Edits to an antibody Fv against ferredoxin

The target was ferredoxin: MADLSLKWKQNMHGKMFVDQSCIACDACVLAAPDNFKMDEDEGHAFVSKQPASAEEEAACKEAMDGCPVEAIGDFGEQEEA

The starting Fv, numbered sequentially along its heavy (H:) and light (L:) chains, was: VH: QVQLVQSGGGLVKPGGSLRLSCAASGFTISRYLMSWIRQAPGKGLEWVSDIGVRDGRTEYADFVKGRLTISRDNVKNSMYLHMNSLRVEDTAVYYCARFGKGFDVWGQGTLVTVSA VL: EIVMTQSPGTLSLSPGETATLSCRASQMVNRFVLAWYQQRRGQAPRLLIYGASKRFTDTPDRFRGSGSGTDFILTISRLEPEDFAVYYCQYFYGGRATFGQGTKLEIK

Here is the predicted structure of the unmutated complex.
């Protein structure tokens, strides 16, 4: 399960986030190209846009469920204040 | 210049022990998920174990049953497979591999033969 | 657990022909964690295709991956002598990798 305390600060604020367990495998970018991008210099993915449609919600869920190291969570707003 | 160089291996009797080594160069081993994958003579590829990015979480195939242990030494930029209670069916070439966009870097393979 | 089943076990073709290799999952899988590997005799495997259809660095464009759900295909057009090797599909889920049993592509 993703660790909210380890989320990358590059993530767009919102429910979806990528944490520091990310291995830069491209799976999430391929699954949800409108919502995830790869930071090539730092070697990890990040949320570039929070899902804004049912289609993007489904893609982000596919990205999260398909992450080989479970680095993607959907509870990113629990510690935002 | 990214590469994995393996060492260790050899012939051991059933119940014996062995340690396989995998040295990385051209990249920092702790920044990637690293795996051991084996191939018995004339057979296909079989995933054995992996060790996770940074925190070193480990996963093992069910057949391992606590007999094989993966570890990583970040100072030496290397990983190991500690093999105990070896059985004849563990006879295989053992590969170390880096997982990025799939297993994109492979070691050359190390033969382990378990024979009475 | 998900089992990857490849077919055929052995495929005999000539240079210049087109090979079609099948990989079937026992249940639906996320195509973005599906990969294909080539293994020539006496060598370590090498990555050809990731994300079901993306060619890895230095993979010739005659290698094409496709498929979704449970059925995935590797197509190799205009077979070259160096293409005669064993091919594996593989997926990665829950921190674990699973390989198909392989398809041997042999000359003639």
């Amino acid at each position: 399960m993703a660790d909210l305390s380890l989320k990358w600060k590059q993530n767009m604020h919102g429910k979806m986030f990528v944490d520091q367990s990310c291995i830069a495998c491209d799976a999430c970018v391929l699954a949800a190209p409108d919502n995830f991008k790869m930071d090539e210099d730092e070697g990890h993915a990040f949320v570039s846009k929070q899902p804004a449609s049912a289609e993007e919600e489904a893609a982000c869920k596919e990205a999260m469920d398909g992450c080989p190291v479970e680095a993607i969570g959907d509870f990113g707003e629990q510690e935002e204040a | 210049q990214v590469q994995l160089v393996q060492s260790g291996g050899g012939l051991v009797k059933p119940g014996g022990s062995l340690r396989l080594s995998c040295a990385a160069s051209g990249f920092t081993i702790s920044r990637y998920l690293m795996s051991w994958i084996r191939q018995a003579p004339g057979k296909g590829l079989e995933w054995v174990s992996d060790i996770g990015v940074r925190d070193g979480r480990t996963e093992y195939a069910d057949f391992v049953k606590g007999r094989l242990t993966i570890s990583r030494d970040n100072v030496k930029n290397s990983m190991y497979l500690h093999m105990n209670s070896l059985r004849v069916e563990d006879t295989a070439v053992y590969y170390c591999a880096r997982f990025g966009k799939g297993f994109d870097v492979w070691g050359q393979g190390t033969l382990v033969t378990v024979s009475a | 657990e998900i089992v990857m089943t490849q077919s055929p076990g052995t495929l005999s073709l000539s240079p210049g022909e087109t090979a079609t290799l099948s990989c079937r999952a026992s249940q639906m899988v996320n195509r973005f964690v599906l990969a294909w590997y080539q293994q020539r005799r006496g060598q370590a495997p090498r990555l050809l295709i990731y994300g079901a259809s993306k060619r890895f660095t230095d993979t010739p464009d005659r290698f094409r991956g496709s498929g979704s759900g449970t059925d995935f295909i590797l197509t190799i057009s205009r077979l070259e002598p160096e293409d005669f090797a064993v091919y594996y599909c593989q997926y990665f889920y829950g921190g674990r990798a699973t390989f198909g049993q392989g398809t041997k592509l042999e000359i003639k």

All structures and binding changes here were predicted by computation, not measured.

The first mutant, L:Y50H/L:G95D, was expected to leave affinity about the same and was not kept. Framework residue L:Y50 had rested against target L30, whereas histidine found no lasting contact. In CDR-L3, L:D95 retained the glycine's hydrogen bond to target P68, a bond between backbones that needs no particular side chain.

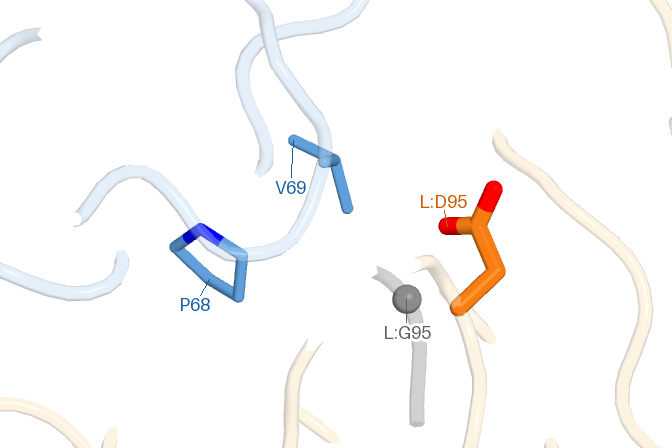
L:G95D beside target P68 and V69, with the old side chain in gray, the new one in orange and target residues in blue. Here and below, any dashes link polar atoms that lie close in one sampled model; only those that persist from model to model count as bonds in the text.

H:R31T/L:F32L was expected to reduce affinity, so the starting design stayed. In CDR-H1, H:R31 had hydrogen-bonded to the backbone of target E42, and in CDR-L1, L:F32 had covered target A27, L30, A31 and E62. The mutant could not be placed reliably on the target, leaving its contacts unknown.

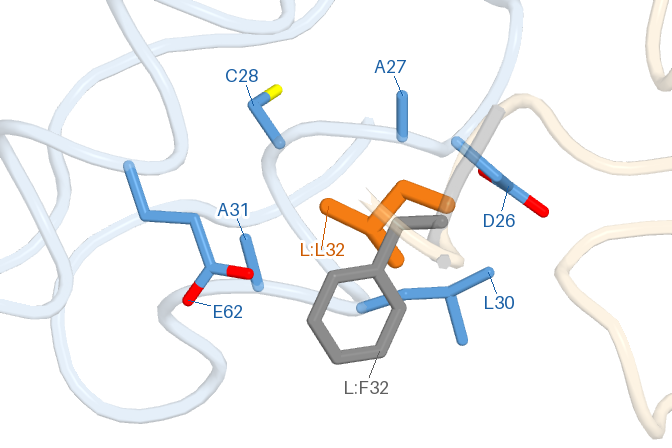
L:F32L, overlaid on the earlier design's pose, near target A27, L30, A31 and E62.

H:R31K/L:N30F was expected to enhance affinity greatly and became the best design so far. In CDR-L1, L:N30 had touched target G66 and hydrogen-bonded to the backbone of E62. Phenylalanine gave up that bond but spread over the target's helical residues A27, A31, E62 and G66. H:K31 lost the bond to target E42 with no replacement, while H:R54 and L:G94 gained bonds to the backbones of target C22 and P68, respectively. The ring was the likelier cause, since alanine and glycine let a flat hydrophobic group lie close to a helix, but neither edit was tested alone.

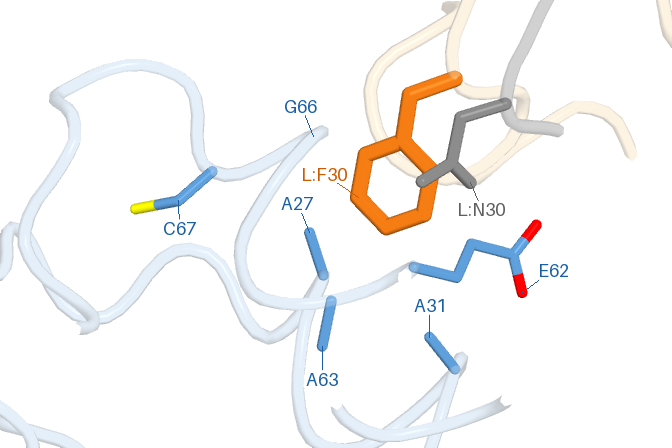
L:N30F with target A27, A31, E62 and G66.

On that background, L:F32L alone was expected to hurt and was dropped. Leucine still reached target A27, L30 and A31, and added E62. However, neighboring L:F30 lost target A27 and A31, and H:R54 lost its bond to target C22. This suggested that a ring at L:32 helped to seat L:F30, beyond making contacts of its own.

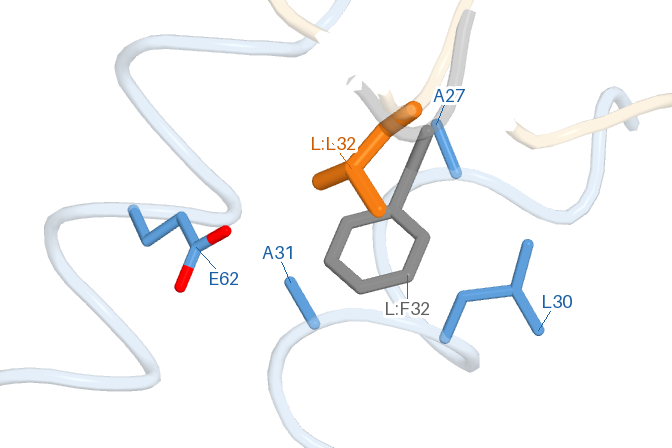
L:F32L with target A27, L30, A31 and E62.

The mutant L:F32V/L:G94I was expected to reduce affinity sharply. It replaced the ring over target A27, L30 and A31, along with the CDR-L3 glycine bonded to target P68, and no dependable binding geometry emerged. Valine may have been too short, and isoleucine may have restricted the loop's backbone. Neither edit was kept.

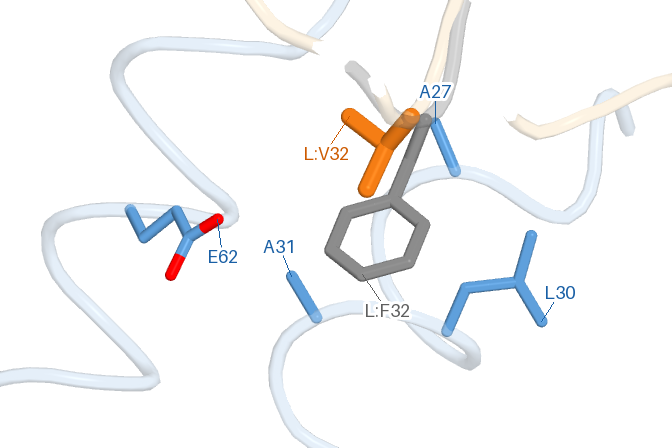
L:F32V near target A27, L30, A31 and E62.

H:K101E/L:F92I was expected to hurt badly and was discarded. In CDR-H3, H:K101 had formed a salt bridge with target D26, and in CDR-L3, L:F92 had lain against target P68. The mutant's placement was uncertain. A carboxylate facing an aspartate would plausibly be repelled, though losing the ring against proline could also have mattered.

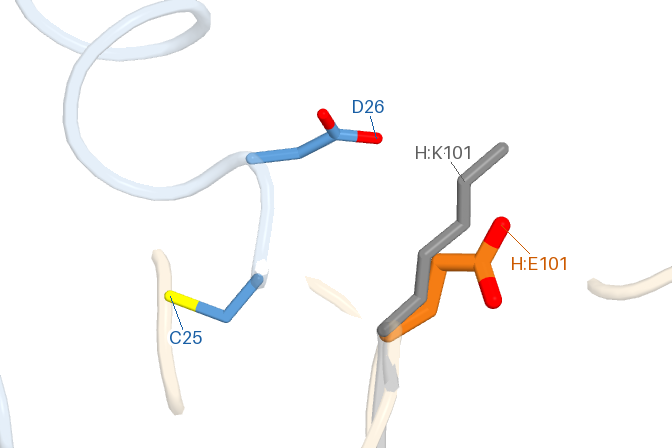
H:K101E near target C25 and D26.

L:F32Y/L:G95F was expected to help, and both edits were carried forward. Tyrosine preserved the aromatic contact with target A27, L30 and A31. L:F95 kept the backbone bond to target P68 and added contact with V69, which glycine had not reached. That extra hydrophobic burial may have outweighed the loss of the H:R54 bonds to target Q20 and C22, although the share of each edit was unknown.

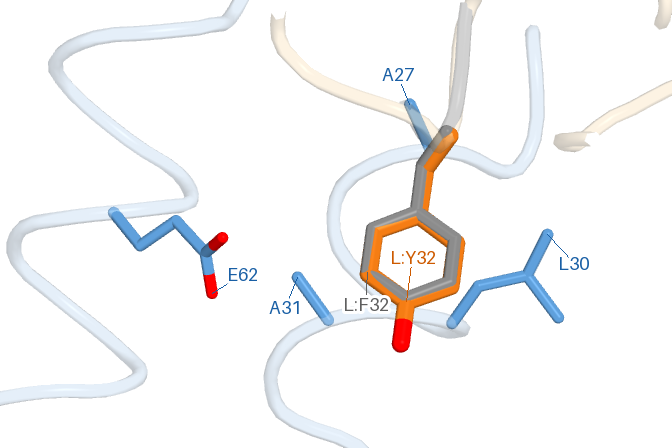
L:F32Y with target A27, L30, A31 and E62.

With H:L33P/L:F30S, affinity was expected to be much reduced, and the best design so far stood. In CDR-H1, proline retained the leucine's contact with target I23 and added V69. L:F30 had by then spanned target A27, A31, E62, A63 and G66, whereas serine only grazed G66. Uncovering that patch seemed the simplest explanation, but proline could also have strained its own chain.

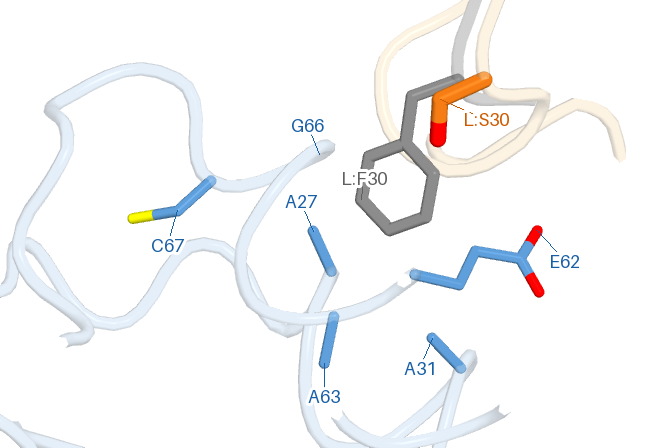
L:F30S with target A27, A31, E62, A63 and G66.

The single edit L:F30Y was expected to reduce affinity and was not retained. Tyrosine stayed on target E62 and G66 but lost A27, A31 and A63. The only chemical difference was a hydroxyl, which probably fitted poorly on this close, nonpolar surface. An exchange accommodated at L:32 therefore did not transfer to L:30.

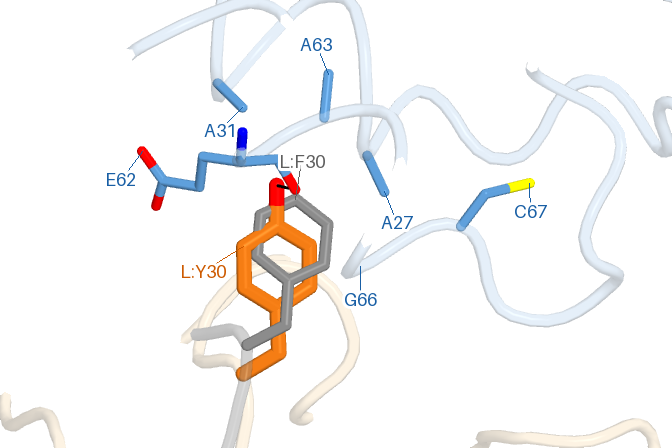
L:F30Y with target A27, A31, E62, A63 and G66.

L:Y50A/L:G94I was expected to hurt and was set aside. L:Y50 had only brushed target D26 and L30, and alanine made no stable contact. L:I94 leaned on target E70 but lacked the glycine's backbone bond to P68. Meanwhile, H:K101 gained a bond to the backbone of target A24. The lost CDR-L3 bond seemed the likelier cost, perhaps because a branched residue could not adopt the glycine's conformation.

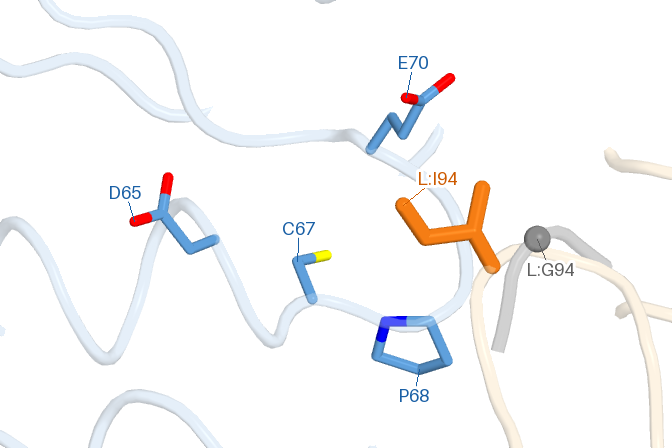
L:G94I with target D65, C67, P68 and E70.

L:V33N, in CDR-L1, was expected to enhance affinity and joined the best design so far. Valine had simply touched target P68. Asparagine held that contact and added a hydrogen bond to the backbone of target G66. Nearby, L:Y93 gained contact with target P68, while L:F30 lost A27. The amide probably helped by offering a donor to an exposed backbone carbonyl without adding much bulk.

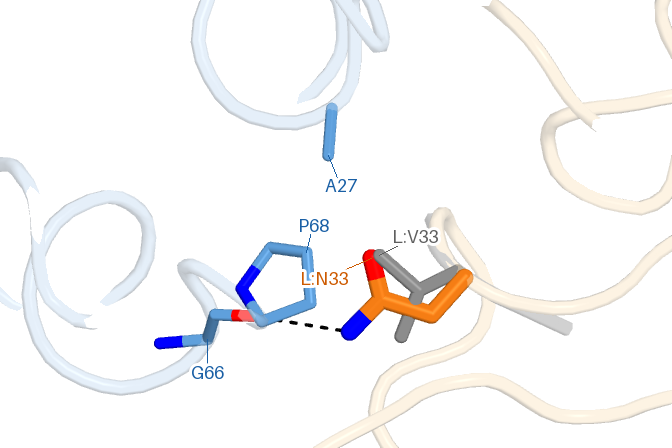
L:V33N with target A27, G66 and P68.

L:F30Q/L:F92Q was expected to reduce affinity severely and went no further. The phenylalanine at L:30 had covered target A31, E62 and G66, and the one at L:92 had met target P68. The predicted complex was too uncertain to assign new contacts. Flexible, polar glutamines were presumably poor substitutes for rings on these surfaces.

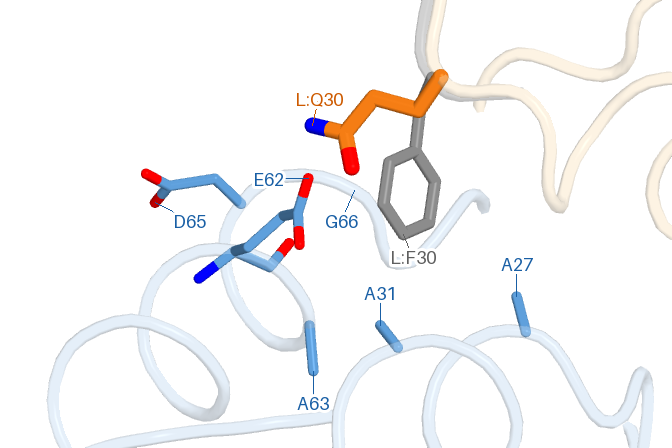
L:F30Q, overlaid on the earlier design's pose, near target A31, E62 and G66.

The pair L:F30G/L:G94R was expected to hurt greatly and was rejected. Glycine abandoned target A31, E62 and G66, while L:R94 lost the backbone bond and merely skimmed target P68 and E70. L:N33 also came off target P68, and L:Y93 came off C67 and P68. A new salt bridge from H:R57 to target E70 apparently could not offset this loosening of the light chain.

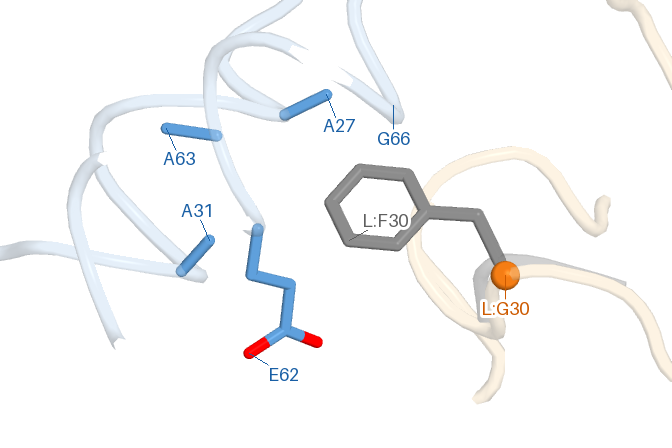
L:F30G with target A27, A31, E62, A63 and G66.

L:Y50S/L:Y93F was expected to reduce affinity, so both tyrosines stayed. In CDR-L3, L:F93 still lay along target G66, C67 and P68 but lacked the tyrosine's hydrogen bond to the backbone of D65. Serine lost the faint contacts of L:Y50 with target C25, D26 and L30, and L:K54 in CDR-L2 traded target L30 for a salt bridge with D26. The missing L:Y93 hydroxyl was a plausible cause. However, both mutants with a small residue at L:50 had fared worse, so that position could have contributed.

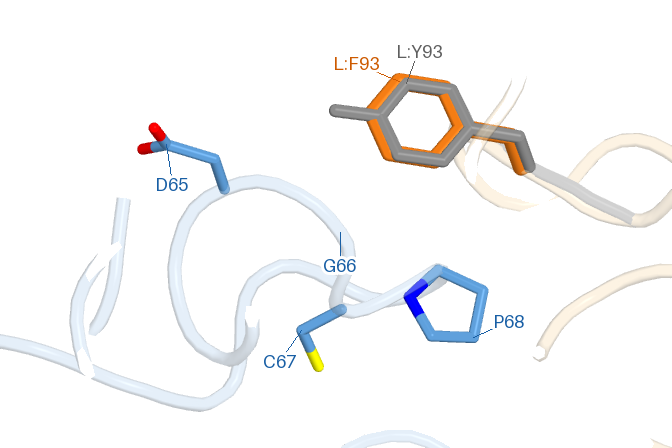
L:Y93F with target D65, G66, C67 and P68.

H:G100S/H:K101R, in CDR-H3, was expected to help and was kept. Glycine had made only glancing contact with target I23, A24 and C25, whereas serine hydrogen-bonded to the backbone of A24. The lysine had by then been resting on target D26 and pairing with E40. Arginine lay against target C25 and D26 and formed salt bridges with both D26 and E40. Its broad guanidinium group probably suited these acids, though either edit could have supplied the gain.

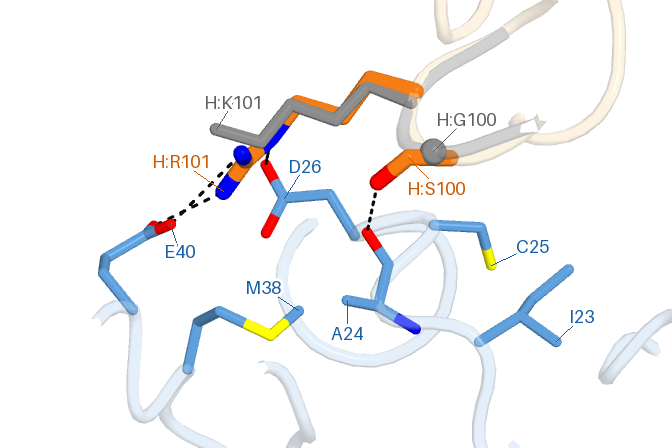
H:G100S/H:K101R with target I23, A24, C25, D26 and E40.

That mutant was the best design overall. It carried H:R31K/H:G100S/H:K101R and L:N30F/L:F32Y/L:V33N/L:G95F, which together were expected to enhance affinity greatly over the start, and its interface was predicted with confidence.

Its sequence was: VH: QVQLVQSGGGLVKPGGSLRLSCAASGFTISKYLMSWIRQAPGKGLEWVSDIGVRDGRTEYADFVKGRLTISRDNVKNSMYLHMNSLRVEDTAVYYCARFSRGFDVWGQGTLVTVSA VL: EIVMTQSPGTLSLSPGETATLSCRASQMVFRYNLAWYQQRRGQAPRLLIYGASKRFTDTPDRFRGSGSGTDFILTISRLEPEDFAVYYCQYFYGFRATFGQGTKLEIK

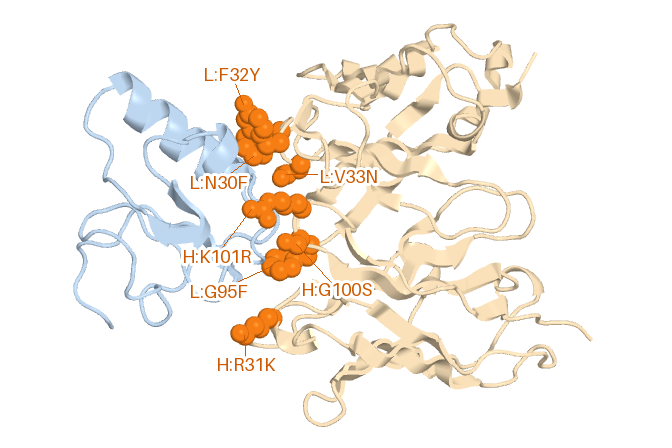
The final complex, with the target in pale blue, the binder in pale orange and side chains that differ from the start as orange spheres.

Overall, the predictions favored aromatic cover for the target's helical surface: phenylalanine at L:30 against A31, E62 and G66, and phenylalanine or tyrosine at L:32 against A27, L30 and A31. Around target P68 and V69, the favored design placed rings at L:92, L:93 and L:95 and kept glycine at L:94. It also bonded to the target's backbone through L:N33, L:Y93 and the main chain of L:G94 and L:F95. On the heavy side, H:L33, H:V53 and H:F99 gave target I23 hydrophobic partners, a small polar residue at H:100 engaged the A24 backbone, and a positive charge at H:101 met D26 and E40.

The clearest edits to avoid, each predicted to hurt alone, were tyrosine at L:30 and leucine at L:32. Paired edits also argued, less directly, against small or polar residues at L:30, valine at L:32, small residues at L:50, bulk at L:94, loss of the L:92 ring or the L:93 hydroxyl, and a negative charge at H:101.